# Minibinder variants against a YCII-related domain-containing protein

The target is a YCII-related domain-containing protein from Alphaproteobacteria.

Target sequence: MYYAILAYHEEGVVESWSKEEDAALMTELLEVNDRLVAEKSLGPAARLGPPQGAVTLRGKGAGLVIDGPFAETKEQLLGFYVVDFPTLDAAVAAARDLRRVNPTAVYEIRPISLYLPGAPLSSGEGG

Starting binder sequence: SKEAERIAKKLAKQVKKAYRKIMKMIKDGKKVKDVKKEVKKLRALIMAFYKYSDDIQEFNTLMSMYNAAMNAEKAYAERRRAAGIDDGGGPNN

In silico complex, binder last:
């Protein structure tokens, strides 16, 4: 069963990190990711840029582009993981491992009802 | 700053060199444990690049190389186990 693990953080928390703190945290998170890859449990994952760079398309018809995220919230979307586990409890356990490393984050775990990985993105052609 | 950019460029070159080294080690039949160690070093170089650079596109290019190296090491470890070679290639070894 596929699950989305959606990572949120309180406004201002990520902005408070020095470059060094951010890199150290990302290194620890990547170690968790590597373990999940070795277990064949991790699919696509991404970290989003800051919410100040977001725009929102909403409204009738083709819609309007509005600066900012879709809503003002205390906790803002930071990133996501697509994972494969037999049960929701197993997906929650994986999210606990992520939270152990990143304790200021809130993780929302939801079953994925449709998964289309699409084509590989070509950002890494080389080597 | 200009110094940070110089460091980042050198680190990016080191990442690409480390990637080629990993692929050569696999081709040469080196121990899986040693290949895993080099994959960890590759990741450390990329995280050093991240500390000195705001170039997101280059960072994602380097991370794509890391992902390719991990997958190559995993496939290599599976082939070695299937051939009856136990050289430290367990899933988390």
């Amino acid at each position: 069963m596929y699950y989305a693990i959606l990572a949120y953080h309180e406004e201002g928390v990520v902005e408070s990190w020095s470059k060094e703190e951010d890199a150290a945290l990302m290194t620890e998170l990547l170690e968790v990711n590597d373990r999940l890859v070795a277990e064949k449990s991790l699919g696509p994952a991404a970290r989003l840029g800051p919410p100040q760079g977001a725009v929102t398309l909403r409204g009738k018809g083709a819609g309007l582009v509005i600066d900012g995220p879709f809503a003002e919230t205390k906790e803002q979307l930071l990133g996501f993981y697509v994972v494969d586990f037999p049960t929701l409890d197993a997906a929650v356990a994986a999210a606990r491992d992520l939270r152990r490393v990143n304790p200021t984050a809130v993780y929302e775990i939801r079953p994925i009802s449709l998964y289309l990985p699409g084509a590989p993105l070509s950002s890494g052609e080389g080597g | 700053s200009k110094e940070a950019e110089r460091i980042a460029k050198k680190l990016a070159k080191q990442v690409k060199k480390a990637y080629r080294k990993i692929m050569k080690m696999i081709k040469d039949g080196k121990k899986v444990k040693d290949v895993k160690k080099e994959v960890k070093k590759l990741r450390a170089l990329i995280m050093a690049f991240y500390k000195y650079s705001d170039d997101i596109q280059e960072f994602n290019t380097l991370m794509s190389m890391y992902n390719a190296a991990m997958n190559a090491e995993k496939a290599y470890a599976e082939r070695r186990r299937a051939a009856g070679i136990d050289d430290g290639g367990g899933p988390n070894n």

All structures and binding effects here, however plausible, are computed rather than measured.

Candidate 1. K74I replaces a lysine in binder helix 3 that hydrogen-bonds to the backbone of target Val37 and rests against target Lys40. Against the starting design, the variant wins on predicted affinity by a wide margin. Ile74 packs against target Val37 and Ala38, and this small nonpolar patch probably suits a branched hydrocarbon better than a charged chain. Removing a positive charge beside target Lys40 may also help. The K74I variant becomes the incumbent.

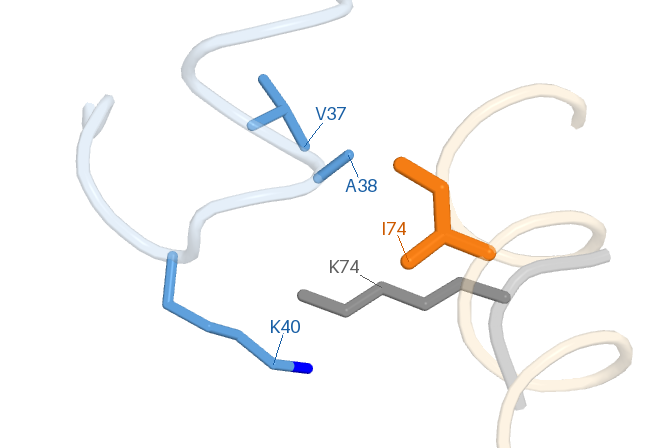
K74I is shown with the old side chain in gray, the new one in orange, and target Val37, Ala38 and Lys40 in blue. Here and below, any dashes link polar atoms that lie close in one sampled model; the discussion ignores those that don't recur across predictions.

Candidate 2. S53D changes a binder loop serine that makes a backbone hydrogen bond to target Lys19. The computed verdict is a loss. Asp53 only grazes Lys19, and the hydrogen bond is gone. An acid near a lysine looks attractive, but no salt bridge forms, so the loop seems to give up a useful contact for little return. Ser53 stays.

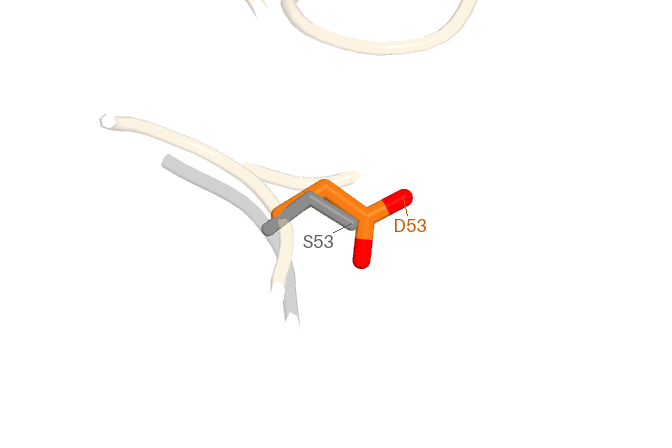
S53D is shown in close-up, with no target residue near enough to be drawn.

Candidate 3. Y50R replaces a helix 2 tyrosine that lies against target Lys19, Asp22, Ala23 and Met26, with a hydrogen bond to Asp22 and a backbone hydrogen bond to Lys19. Bearing this mutation, the binder is predicted to bind less strongly. Arg50 forms a salt bridge with Asp22 and still touches Met26, but sits near the like charge of target Arg47. Binder Ser53 also loses its bond to Lys19. Repulsion and lost ring packing probably outweigh the new ion pair.

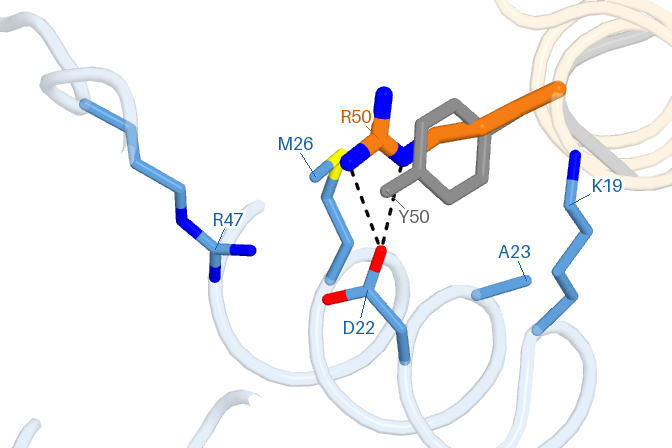
Y50R is shown with target Lys19, Asp22, Ala23, Met26 and Arg47.

Candidate 4. Y50G removes the same tyrosine side chain from its seat on target Lys19, Asp22, Ala23 and Met26. The mutation hurts modelled binding severely. Gly50 hardly reaches Lys19, binder Ser53 loses its bond to that residue, and binder Phe59 comes off Met26. The ring appears to support neighbouring contacts as well as its own, and glycine may also loosen the helix. Tyr50 stays.

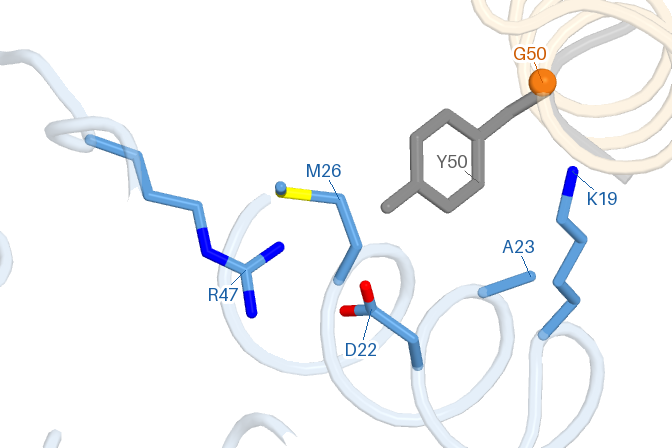
Y50G is shown with target Lys19, Asp22, Ala23, Met26 and Arg47.

Candidate 5. M70L alters a helix 3 methionine that sits against target Asp34 and Val37. For this binder, predicted association is on par with the incumbent. Leu70 touches the same two residues, which suggests that either medium-sized nonpolar side chain can cover this spot. The mutation is not carried forward.

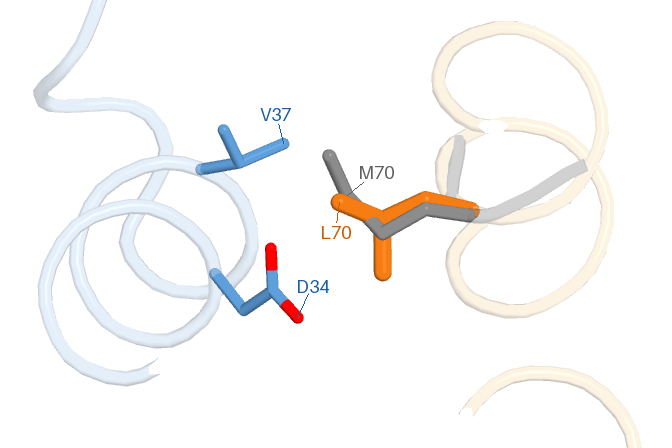
M70L appears beside target Asp34 and Val37.

Candidate 6. K51Q removes the charge of a helix 2 lysine that contacts target Glu20 and Ala23. The predicted outcome is essentially no change in affinity. Gln51 keeps both contacts. The lysine makes no salt bridge with Glu20, which may be why its charge is dispensable. The incumbent stands.

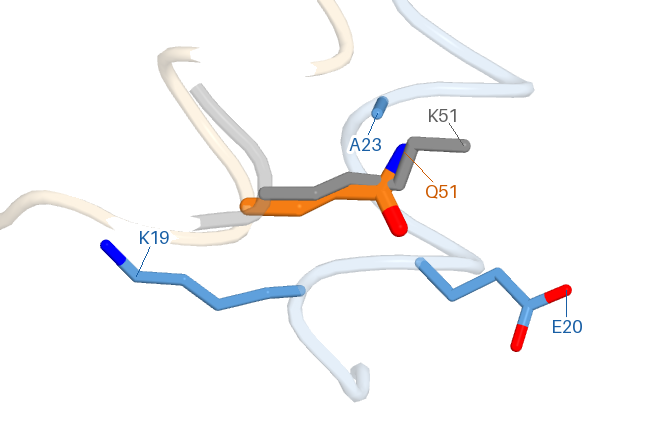
K51Q appears beside target Lys19, Glu20 and Ala23.

Candidate 7. E78R reverses the charge of a helix 3 glutamate that forms a salt bridge with target Lys40. Against the incumbent, the variant roughly ties on predicted affinity. Arg78 leans on Lys40 despite their like charges and hydrogen-bonds to the backbone of target Ala38. These contacts may offset the lost ion pair. Glu78 is retained.

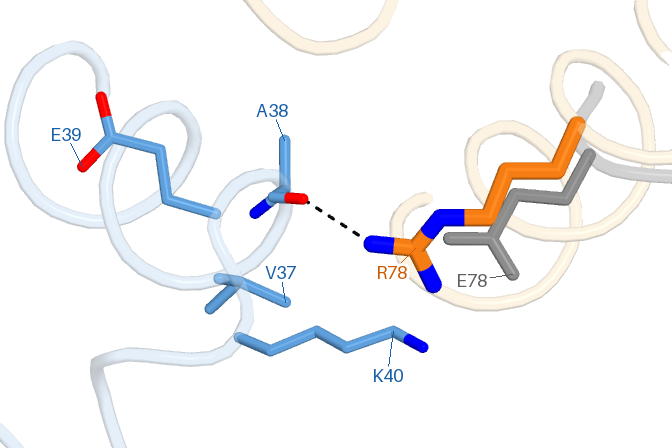
E78R is shown with target Val37, Ala38, Glu39 and Lys40.

Candidate 8. K51Y puts an aromatic ring in place of the lysine that touches target Glu20 and Ala23. The computed verdict is a loss. Tyr51 contacts target Lys19 and Glu20 and hydrogen-bonds to the latter. However, binder Tyr50 loses its packing and backbone bond with Lys19, and binder Arg43 leaves target Leu30. The bulky ring probably disturbs more valuable contacts than it adds.

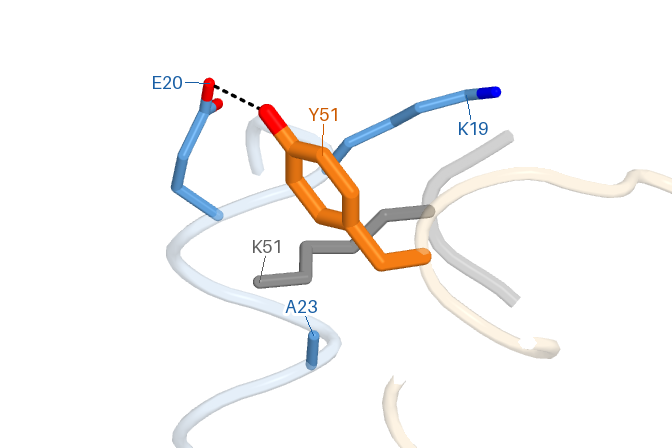
K51Y is shown with target Lys19, Glu20 and Ala23.

Candidate 9. I74Y exchanges the isoleucine on target Val37 and Ala38 for a tyrosine. With this mutation, the binder is expected to hold the target less strongly. Tyr74 keeps both contacts and adds a hydrogen bond to the backbone of target Asp34, so its own contacts do not explain the drop. A flat ring may fit the patch less snugly than isoleucine, which stays.

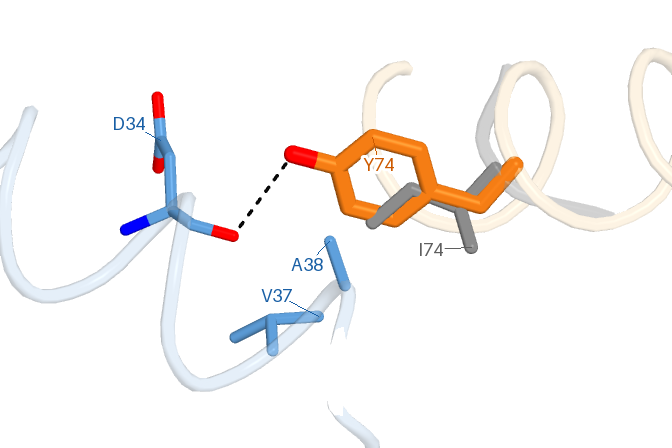
I74Y appears beside target Asp34, Val37 and Ala38.

Candidate 10. K51V places a short, branched side chain where the lysine meets target Glu20 and Ala23. The mutation helps modelled binding. Val51 touches only Glu20, while binder Met47 gains contact with Ala23. That Met47 contact also appears in candidates that do not improve, so it is unlikely to be the whole cause. Given the glutamine and tyrosine results, compact nonpolar shape seems to matter more than loss of charge. The incumbent is now K51V/K74I.

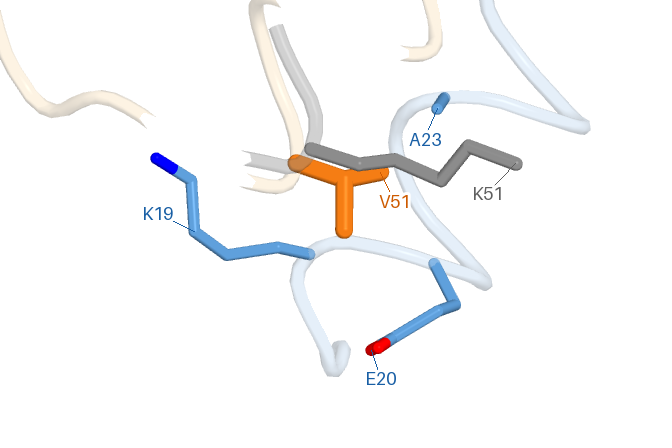
K51V appears beside target Lys19, Glu20 and Ala23.

Candidate 11. M70L is made with Val51 present, again replacing the methionine on target Asp34 and Val37. Predicted association is about level with that of the incumbent. Leu70 keeps both partners and no other contact shifts, as befits a conservative exchange. Met70 remains.

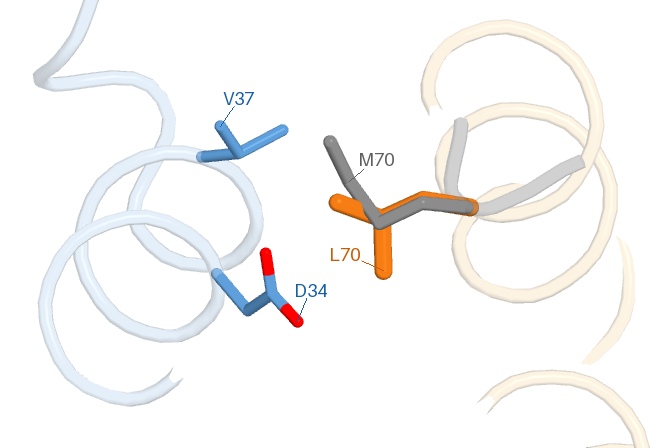
M70L is shown with target Asp34 and Val37.

Candidate 12. I74W brings the largest aromatic side chain to the position where isoleucine covers target Val37 and Ala38. The predicted outcome is a loss of affinity. Trp74 lies against target Ala38 and Lys40 and hydrogen-bonds to the Ala38 backbone, but no longer packs against Val37. As with tyrosine, an added hydrogen bond apparently cannot make up for a poorer fit. Ile74 stays.

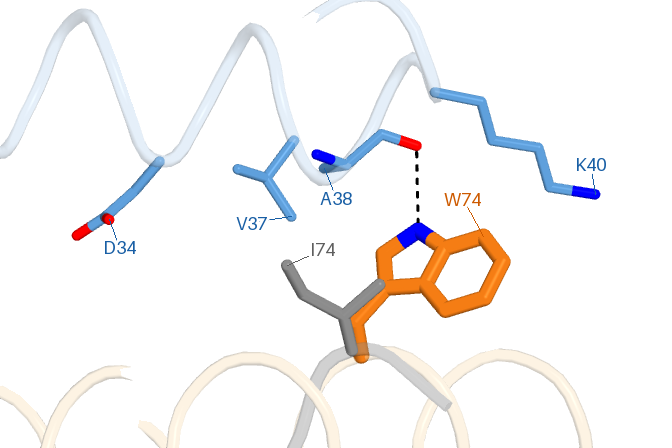
I74W is shown with target Asp34, Val37, Ala38 and Lys40.

Candidate 13. P91W changes a loop proline near the binder's C-terminus that has no lasting contact with the target. The variant about ties with the incumbent on computed affinity. Trp91 reaches target Asp34, but a contact made from a glycine-rich, probably mobile tail may be worth little. The mutation is not kept.

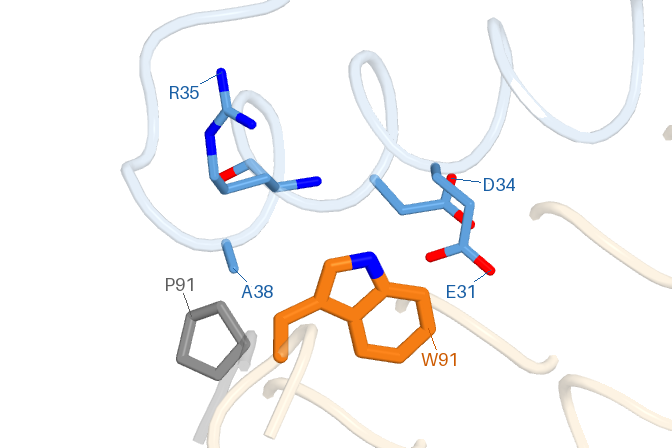
P91W appears with target Glu31, Asp34, Arg35 and Ala38.

Candidate 14. M65R gives a positive charge to a helix 3 position whose methionine only brushes target Glu125. The computed verdict is neutral. Arg65 likewise makes only glancing contact with that loop residue and forms no salt bridge, so the position probably lies too far out to matter much. The incumbent is unchanged.

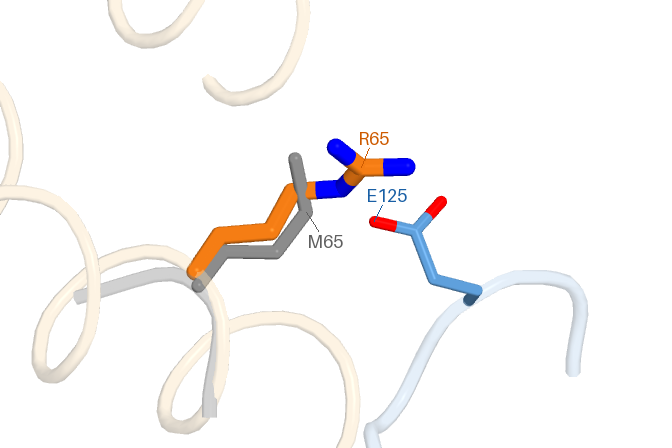
M65R appears with target Glu125.

Candidate 15. V39Y enlarges a helix 2 valine that makes no consistent contact with the target. Bearing this mutation, the binder is predicted to bind more strongly. Tyr39 packs against target Asp34 and hydrogen-bonds to it, and binder Tyr66 gains contact with target Leu30. The longer side chain likely spans a gap that valine cannot, without displacing existing contacts. The incumbent becomes V39Y/K51V/K74I.

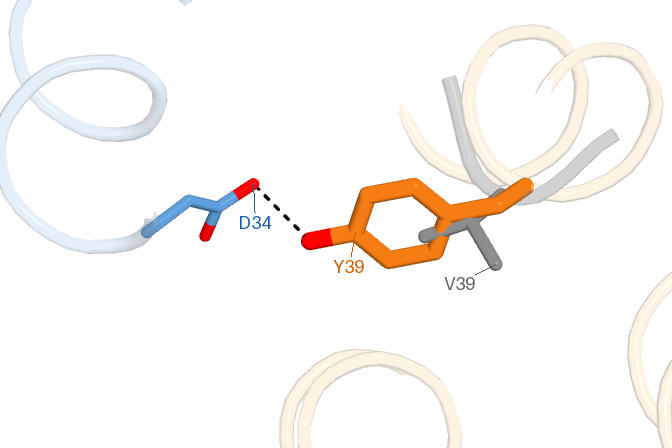
V39Y is shown with target Asp34.

Candidate 16. M47A shortens a helix 2 methionine that lies on target Ala23 and Met26. The mutation hurts predicted binding. Ala47 only skims those residues and target Thr27, and binder Tyr50 loses its packing with target Lys19. Binder Arg43 picks up a contact with Thr27, but this apparently does not replace the lost nonpolar coverage. Met47 stays.

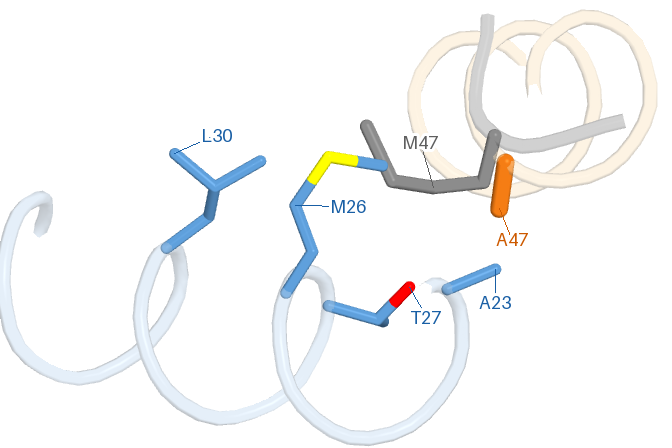
M47A is shown with target Ala23, Met26, Thr27 and Leu30.

Candidate 17. Y50W replaces the tyrosine that now rests on target Lys19, Asp22 and Met26 and hydrogen-bonds to the first two. For this binder, modelled association is on par with the incumbent. Trp50 keeps that packing and the backbone bond to Lys19, adds target Ala23, and loses the hydrogen bond to Asp22. Taken with the arginine and glycine results, this suggests that a broad aromatic face matters more than the hydroxyl. Tyr50 is retained.

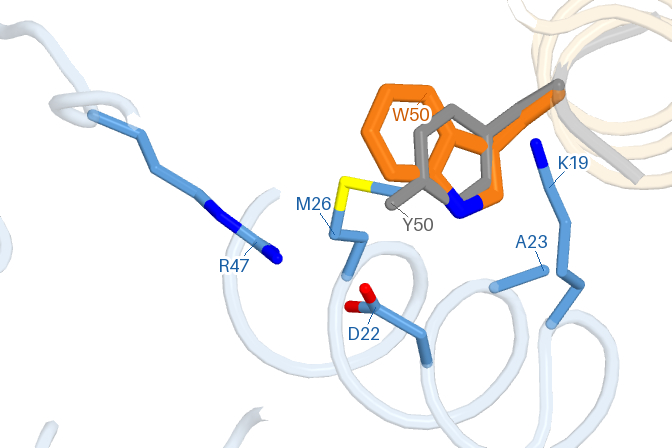
Y50W appears with target Lys19, Asp22, Ala23, Met26 and Arg47.

Candidate 18. M70L is made with Tyr39 present, where the methionine still contacts target Asp34 and Val37. The predicted outcome is no appreciable change in affinity. Leu70 again makes the same contacts, so the two side chains seem interchangeable even with binder Tyr39 sharing Asp34. Met70 is kept.

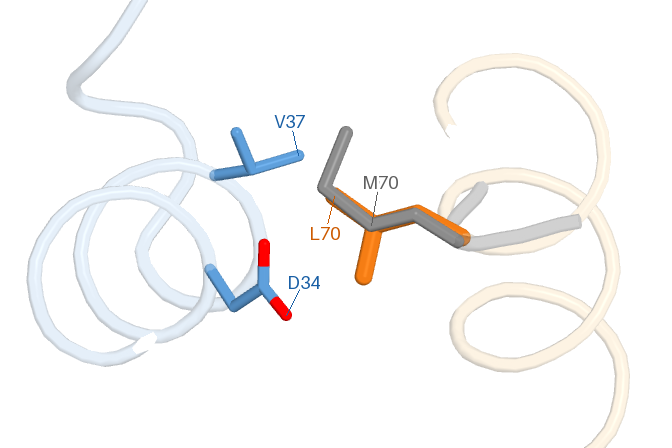
M70L appears with target Asp34 and Val37.

The best design overall is V39Y/K51V/K74I, from candidate 15. It is predicted to bind far better than the start, and its interface is modelled with confidence.

Final binder sequence: SKEAERIAKKLAKQVKKAYRKIMKMIKDGKKVKDVKKEYKKLRALIMAFYVYSDDIQEFNTLMSMYNAAMNAEIAYAERRRAAGIDDGGGPNN

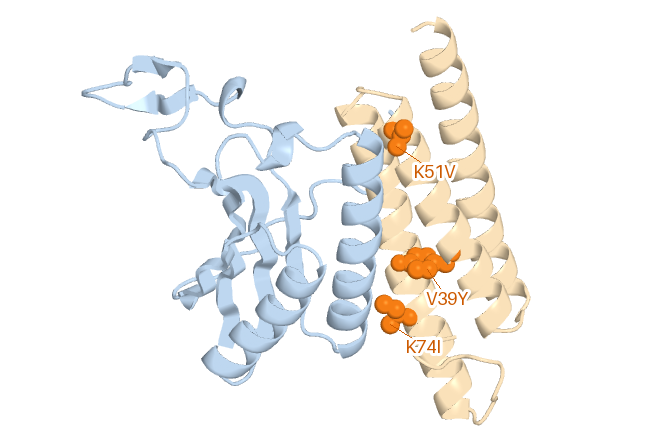
The final complex shows the target in pale blue and the binder in pale orange, with the V39Y/K51V/K74I side chains as orange spheres.

The predictions favor a binder whose helices 2 and 3 cover the target's helical surface from Lys19 to Ala38. At one end, binder position 50 needs a large aromatic residue, tyrosine or tryptophan, over target Lys19, Asp22 and Met26. A compact valine does best of those tried at 51, and binder Ser53 and Asp54 hold target Lys19 through a backbone hydrogen bond and a salt bridge. In the middle, the large nonpolar side chains of binder Met47, Phe59 and Met63 cover target Ala23, Met26 and Leu30. Binder Arg43 pairs with target Glu31 and Asp34, and binder Tyr39 and Tyr66 hydrogen-bond to that same aspartate. At the far end, target Val37 and Ala38 favor aliphatic partners, with isoleucine at binder position 74 and methionine or leucine at 70. The roles of binder positions 43, 54, 59, 63 and 66 rest on modelled contacts alone, since none is mutated.

The predictions disfavor arginine or glycine at binder position 50, alanine at 47, aspartate at 53, and bulky rings at 51 or 74. Positive charges at 65 or 78 and a tryptophan at 91 bring no expected benefit. A new hydrogen bond or salt bridge is not enough by itself, and the favored side chains are those that fit the local surface while preserving the main contacts around them.